Biochemist: The target is chorismate mutase from Legionellales, possibly just one domain of it. What is the site like?

Structural biologist: Mostly helical, with hydrophobic side chains among charged ones. All structures and binding outcomes here are predictions from modeling, not measurements.

Biochemist: The target sequence is MDTLDELRKQIEQADANLIELLAKRQELSKQIGALKSKEGKKITDRSREKQLFEYYGHLSKEYHLQQEFINRVFKIIIANSRKVQK

The starting 77-residue minibinder, our first parent, is QEEDEGTEEGREERELQRKMEEFVNEQLPKIRRQARELIAEVEASGGLSEEEKEELIQLIKIAAVLMLALVMSLFDS

Co-folded model of the target and the binder:
């Protein structure tokens, strides 16, 4: 009888894992920024950013999700990563 | 690259890259497997309407795609 509740708890765990991965990504971005300070070089790579968005388009098609939604979320994530590298 | 092995900064950078590669290689198949298994559980549920199944599966797919994209953004740095 609690099948829906059990599935919702599993989905909530997936959301928690996503948040944990985002936090880990932000931490790694800080570490990368610190190493770049030592070298005096930026990690802004337009070619890599284009490749990432092509990959996101592939994922959107594979999972039958709206690409506009994924693009909007990742614009925020990428912008935030550049701020933590300062 | 070949000559960076002996410096402290080169060693730190290579170790960070190794940790990132290990993390990526571990997480990508794990995320895909977990999403596939959870979707299968939702589809097999006899207690959910088709509309409820569709809503839950969309949430699972969104989380999975965002996790995969986050992990891949680390691998290509």
């Amino acid at each position: 009888m609690d099948t829906l509740d059990e599935l919702r708890k599993q989905i909530e765990q997936a959301d928690a894992n996503l948040i944990e991965l985002l936090a880990k990504r932000q931490e790694l971005s800080k570490q990368i920024g610190a190493l770049k300070s030592k070298e005096g070089k930026k990690i802004t790579d337009r070619s890599r950013e284009k490749q990432l968005f092509e990959y996101y388009g592939h994922l959107s098609k594979e999972y039958h999700l709206q690409q506009e939604f994924i693009n909007r979320v990742f614009k925020i994530i990428i912008a935030n990563s550049r701020k933590v590298q300062k | 690259q070949e000559e960076d092995e002996g410096t402290e900064e080169g060693r730190e950078e290579r170790e960070l890259q190794r940790k990132m590669e290990e993390f990526v290689n571990e997480q990508l198949p794990k995320i895909r497997r977990q999403a596939r298994e959870l979707i299968a559980e939702v589809e097999a549920s006899g207690g959910l309407s088709e509309e409820e199944k569709e809503e839950l599966i969309q949430l699972i797919k969104i989380a999975a795609v965002l996790m995969l994209a986050l992990v891949m953004s680390l691998f290509d740095s």

Would switching to K61R+D76Y improve binding?

Structural biologist: Yes, a predicted improvement, making this the parent. In binder helix 2, residue 61 keeps target Y63 and trades L65 for H64. Y76 extends aspartate's contact with target R48 to Q51 and L52, plausibly through its broad ring, though neither substitution is isolated.

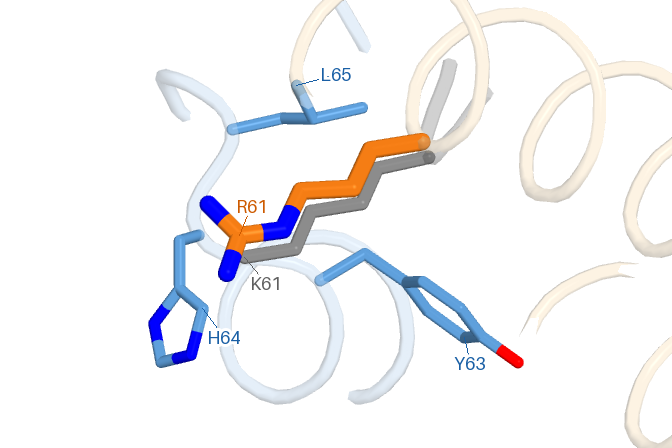
K61R beside target Y63, H64 and L65, with the old side chain gray, the new orange and target residues blue. Dashes in these pictures mark polar contacts in a single prediction; the discussion ignores those that don't recur across predictions.

Biochemist: Does E41Y+M67Y bind less well than the parent?

Structural biologist: Yes, less well in the prediction, with no reliable pose. In the parent, helix 1's E41 hydrogen-bonds to target Q10, and helix 2's M67 rests against target L18 and L21. Rigid rings may fit poorly there.

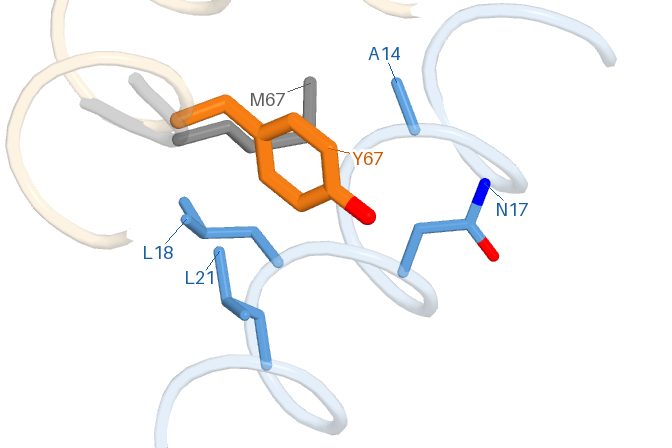
M67Y with target A14, N17, L18 and L21.

Biochemist: Assume L38K+E41D in helix 1. Does binding drop?

Structural biologist: Yes, it is predicted to drop, and the placement is uncertain. Both original residues touch target Q10. Lysine puts charge at a packing position, while the shorter aspartate might miss the hydrogen bond.

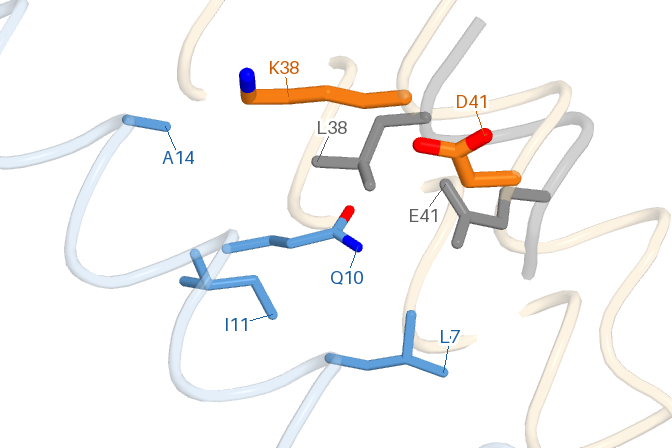
L38K+E41D with target L7, Q10, I11 and A14.

Biochemist: Would L68R+L70F in helix 2 hurt the grip?

Structural biologist: Yes, predicted binding weakens greatly, without a dependable pose. L68 normally meets target L59 and Y63, and L70 meets L22, R25 and I77. Buried charge or excess bulk could be responsible.

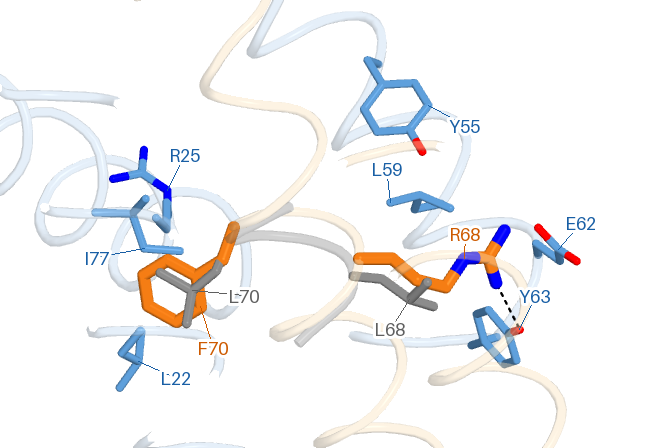
L68R+L70F with target L22, R25, Y55, L59, E62, Y63 and I77.

Biochemist: Imagine A69M+S73Y, also in helix 2. How would affinity compare?

Structural biologist: Far lower predicted affinity, and the arrangement is unclear. A69 sits against target Y56, and S73 hydrogen-bonds to target R25. I suspect there is too little room for the larger pair.

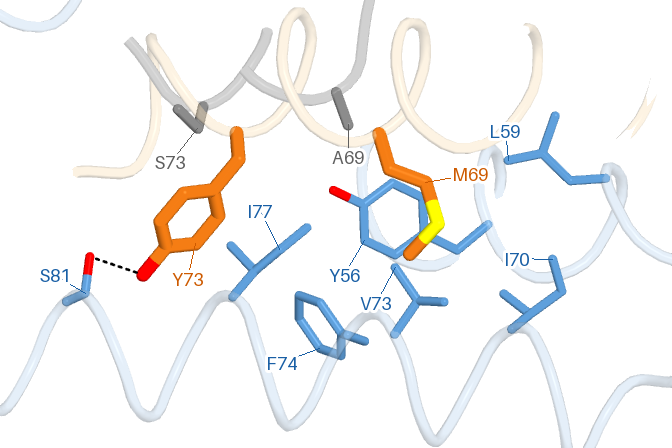
A69M+S73Y with target Y56, L59, I70, V73, F74, I77 and S81.

Biochemist: Does L66F+L74M leave binding unchanged?

Structural biologist: No, predicted binding goes down. Both helix 2 positions keep their target partners, L18 and V73 for 66, R25 and L28 for 74, so the contacts don't explain it.

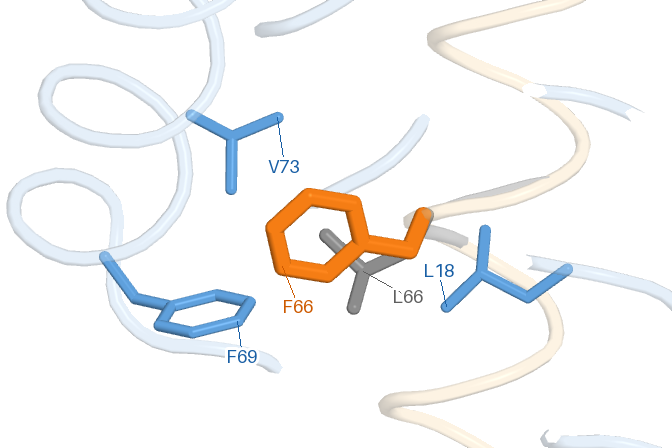
L66F with target L18, F69 and V73.

Biochemist: Would R61Q+L66M improve on the parent?

Structural biologist: No, a predicted setback. Q61 keeps target Y63 but loses H64, and M66 keeps target L18 but loses V73. Leucine's branched shape may suit that hydrophobic patch better.

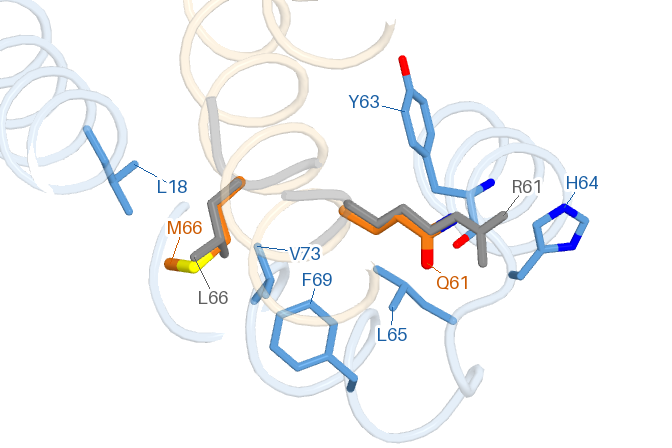
R61Q+L66M with target L18, Y63, H64, L65, F69 and V73.

Biochemist: Does E41F+S77G bind less well?

Structural biologist: Yes, the model says so. F41 lies against target T3, E6 and L7 but cannot hydrogen-bond to Q10. At the binder's tail, G77 gains a backbone hydrogen bond to target K36, where serine only grazed the surface. Packing on target L4 and I11 is lost elsewhere, perhaps outweighing that.

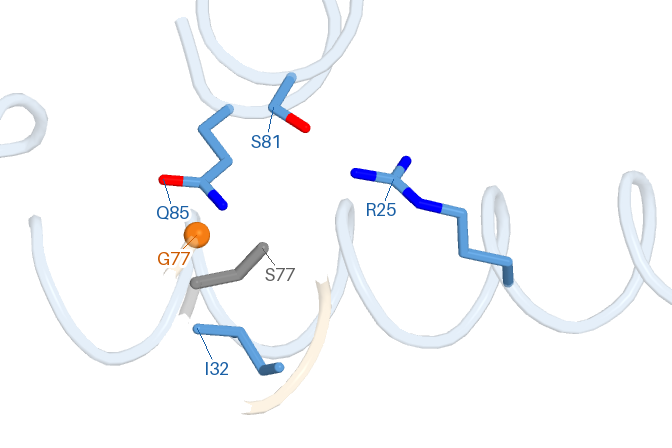
S77G with target R25, I32, S81 and Q85.

Biochemist: Suppose we introduce Q17R+F75L. Does binding drop?

Structural biologist: No, it is predicted to rise, giving a new parent. Neither original residue held a steady contact. Now helix 1's R17 leans on target I32, despite nearby positive K36 and R48, and helix 2's L75 backbone hydrogen-bonds to that R48. Either could contribute.

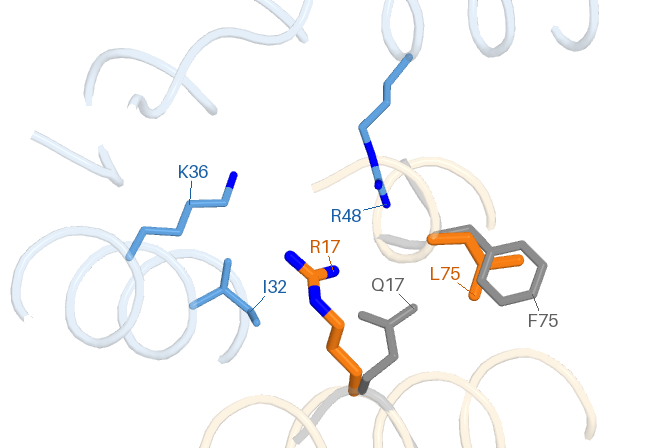
Q17R+F75L with target I32, K36 and R48.

Biochemist: Would L74M alone hurt the grip?

Structural biologist: Yes, it should weaken binding, by the prediction. Methionine keeps target R25 but loses L28. Since both variants containing it fall behind, leucine probably fits better.

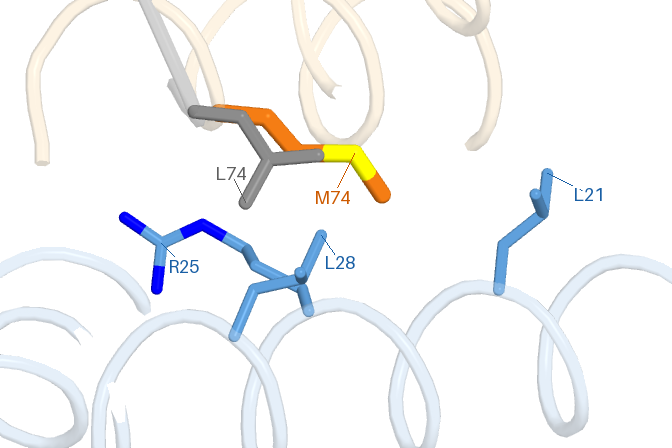
L74M with target L21, R25 and L28.

Biochemist: How would a version with just A69G compare?

Structural biologist: Higher predicted affinity, so it becomes the parent. Glycine gives up alanine's packing and backbone hydrogen bond with target Y56, but binder V65 reaches target I70, and binder L66 trades target F69 for F74. Glycine usually destabilizes helices, yet removing the methyl may let this one settle closer.

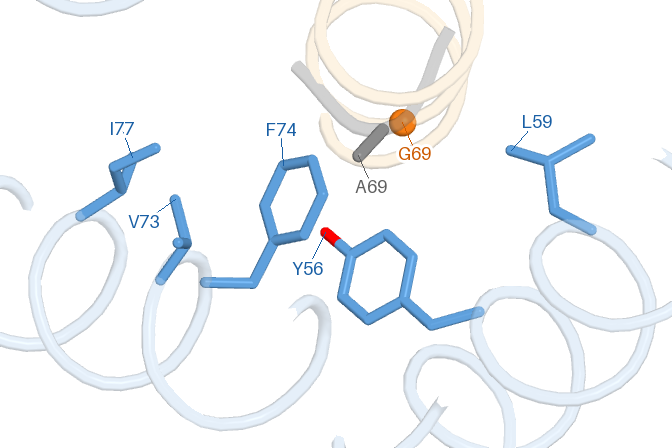
A69G with target Y56, L59, V73, F74 and I77.

Biochemist: Does G69A+L70E leave binding unchanged?

Structural biologist: No, predicted binding falls sharply. Alanine regains target Y56 but undoes the previous round. E70 forms a salt bridge with target R25 while losing leucine's contacts with L21 and F74. Burying a carboxylate likely costs more than the bridge repays.

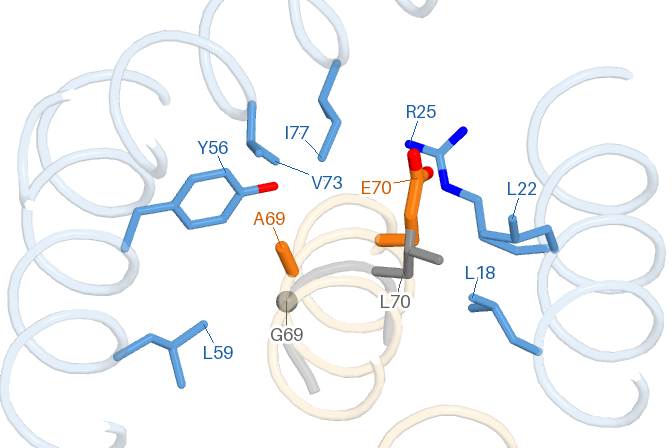
G69A+L70E with target L18, L22, R25, Y56, L59, V73 and I77.

Biochemist: Would E9H+F23W in helix 1 be an improvement?

Structural biologist: No, a setback in the model. H9 adds target L35 to glutamate's K38 and E39, and W23 keeps phenylalanine's partners, target L21 and K24. The contacts offer no clear reason.

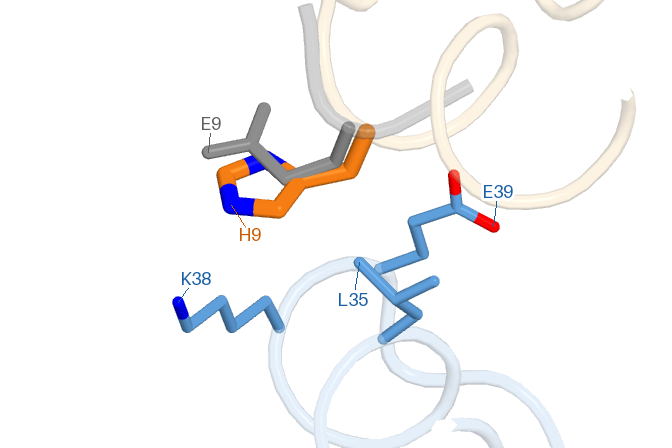
E9H with target L35, K38 and E39.

Biochemist: Does L38F+S77L bind less well?

Structural biologist: No, it is predicted to bind better and becomes the parent. F38 extends leucine's contact with target Q10 to L7 and I11. L77 settles on target L28 and S29, which goes beyond serine's glancing contacts. Extra hydrophobic coverage at either position could explain it.

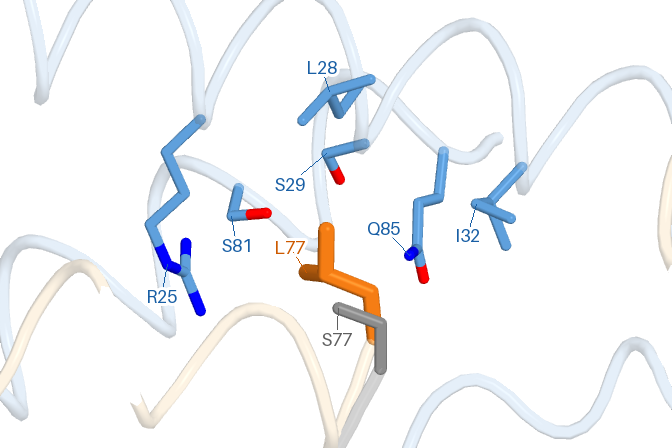
S77L with target R25, L28, S29, I32, S81 and Q85.

Biochemist: Assume E9A. Does binding drop?

Structural biologist: No, it is predicted to stay about level, so the parent stays. Residue 9 shifts from target L35 to K38 and E39, suggesting glutamate contributes little here.

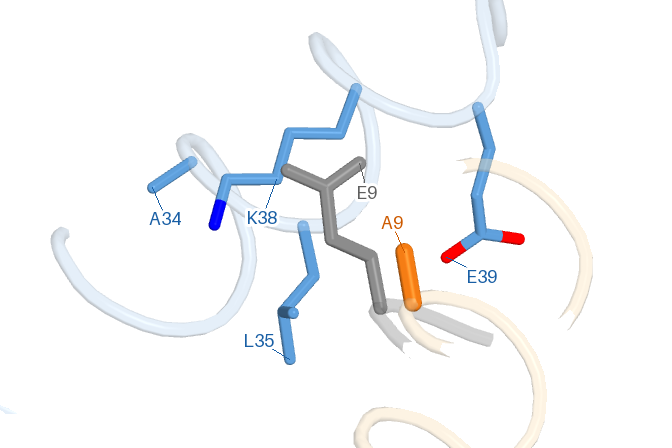
E9A with target A34, L35, K38 and E39.

Biochemist: Would V65F+Y76Q in helix 2 hurt the grip?

Structural biologist: Yes, predicted binding weakens greatly. F65 adds target S60, but neighboring binder R61 and I62 lose contacts, perhaps wedged away. Q76 hydrogen-bonds to target R25 and R48 but gives up tyrosine's packing on R48 and Q51. The blame can't be apportioned.

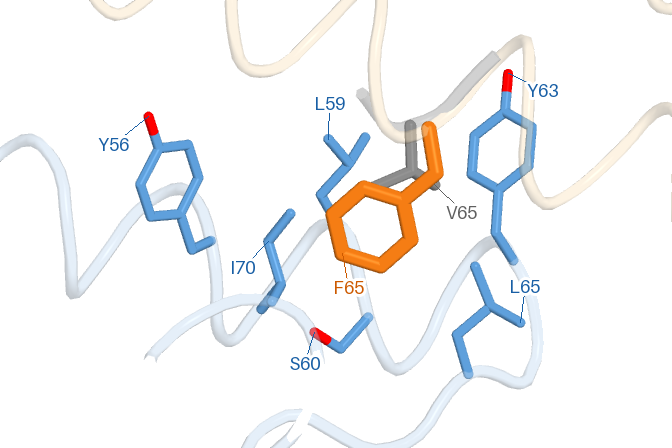
V65F with target Y56, L59, S60, Y63, L65 and I70.

Biochemist: Imagine E9A+R61K. How does affinity compare?

Structural biologist: Comparable predicted affinity, and the parent stands. A9 behaves as before, and K61 keeps target Y63 and L65 while losing H64. Lysine seems adequate, hinting that the first round's gain came from D76Y.

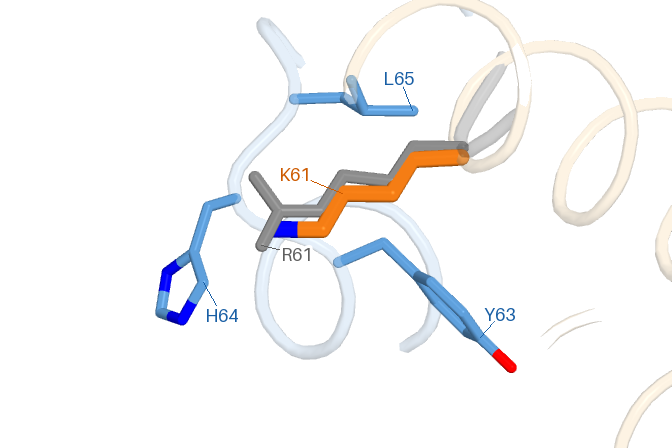
R61K with target Y63, H64 and L65.

Biochemist: Does R32M+Y76F leave binding unchanged?

Structural biologist: Yes, essentially unchanged in the prediction, so we keep the parent. In helix 1, M32 loses arginine's salt bridge to target E62 and only brushes Y63. F76 retains target R48, Q51 and L52, suggesting the ring matters more than the hydroxyl.

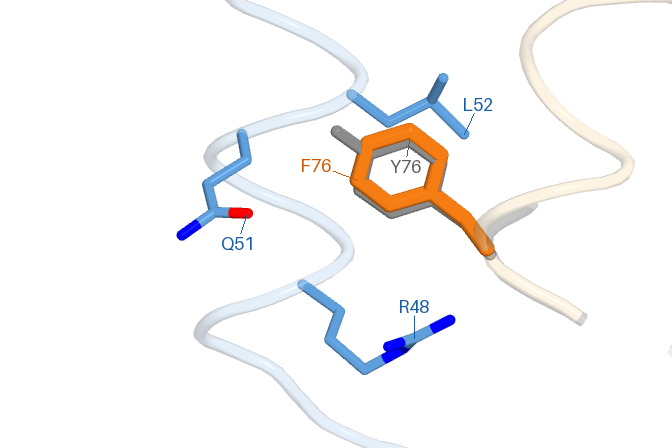
Y76F with target R48, Q51 and L52.

Biochemist: Which design comes out best?

Structural biologist: The one carrying Q17R+L38F+K61R+A69G+F75L+D76Y+S77L, with a confidently modeled interface and far better predicted binding than the start.

Its sequence is QEEDEGTEEGREERELRRKMEEFVNEQLPKIRRQAREFIAEVEASGGLSEEEKEELIQLIRIAAVLMLGLVMSLLYL

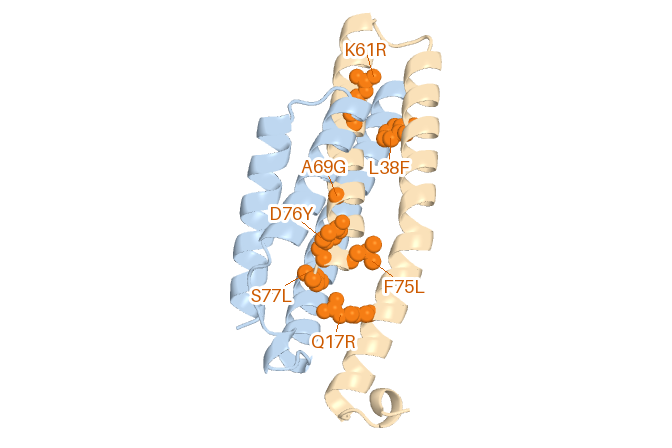
The final complex, with the target pale blue, the binder pale orange and side chains differing from the start as orange spheres.

Biochemist: So what does this target want from a binder?

Structural biologist: The predictions favor an aliphatic face on binder helix 2: V65, L66, M67, L68, L70 and L74, against target residues including L18, L21, L28, L59 and F74. They favor glycine at binder 69, with S73 hydrogen-bonding to target R25 and E41 to target Q10.

Around that core, the preferred designs have rings at binder 38 and 76, leucine at 75 and 77, arginine at 17 and a long basic side chain at 61. Binder E9 and R32 look replaceable.

The predictions argue against charge or extra bulk in the core, methionine at 74 and replacing E41. Most of these preferences come from paired substitutions, so individual assignments remain tentative.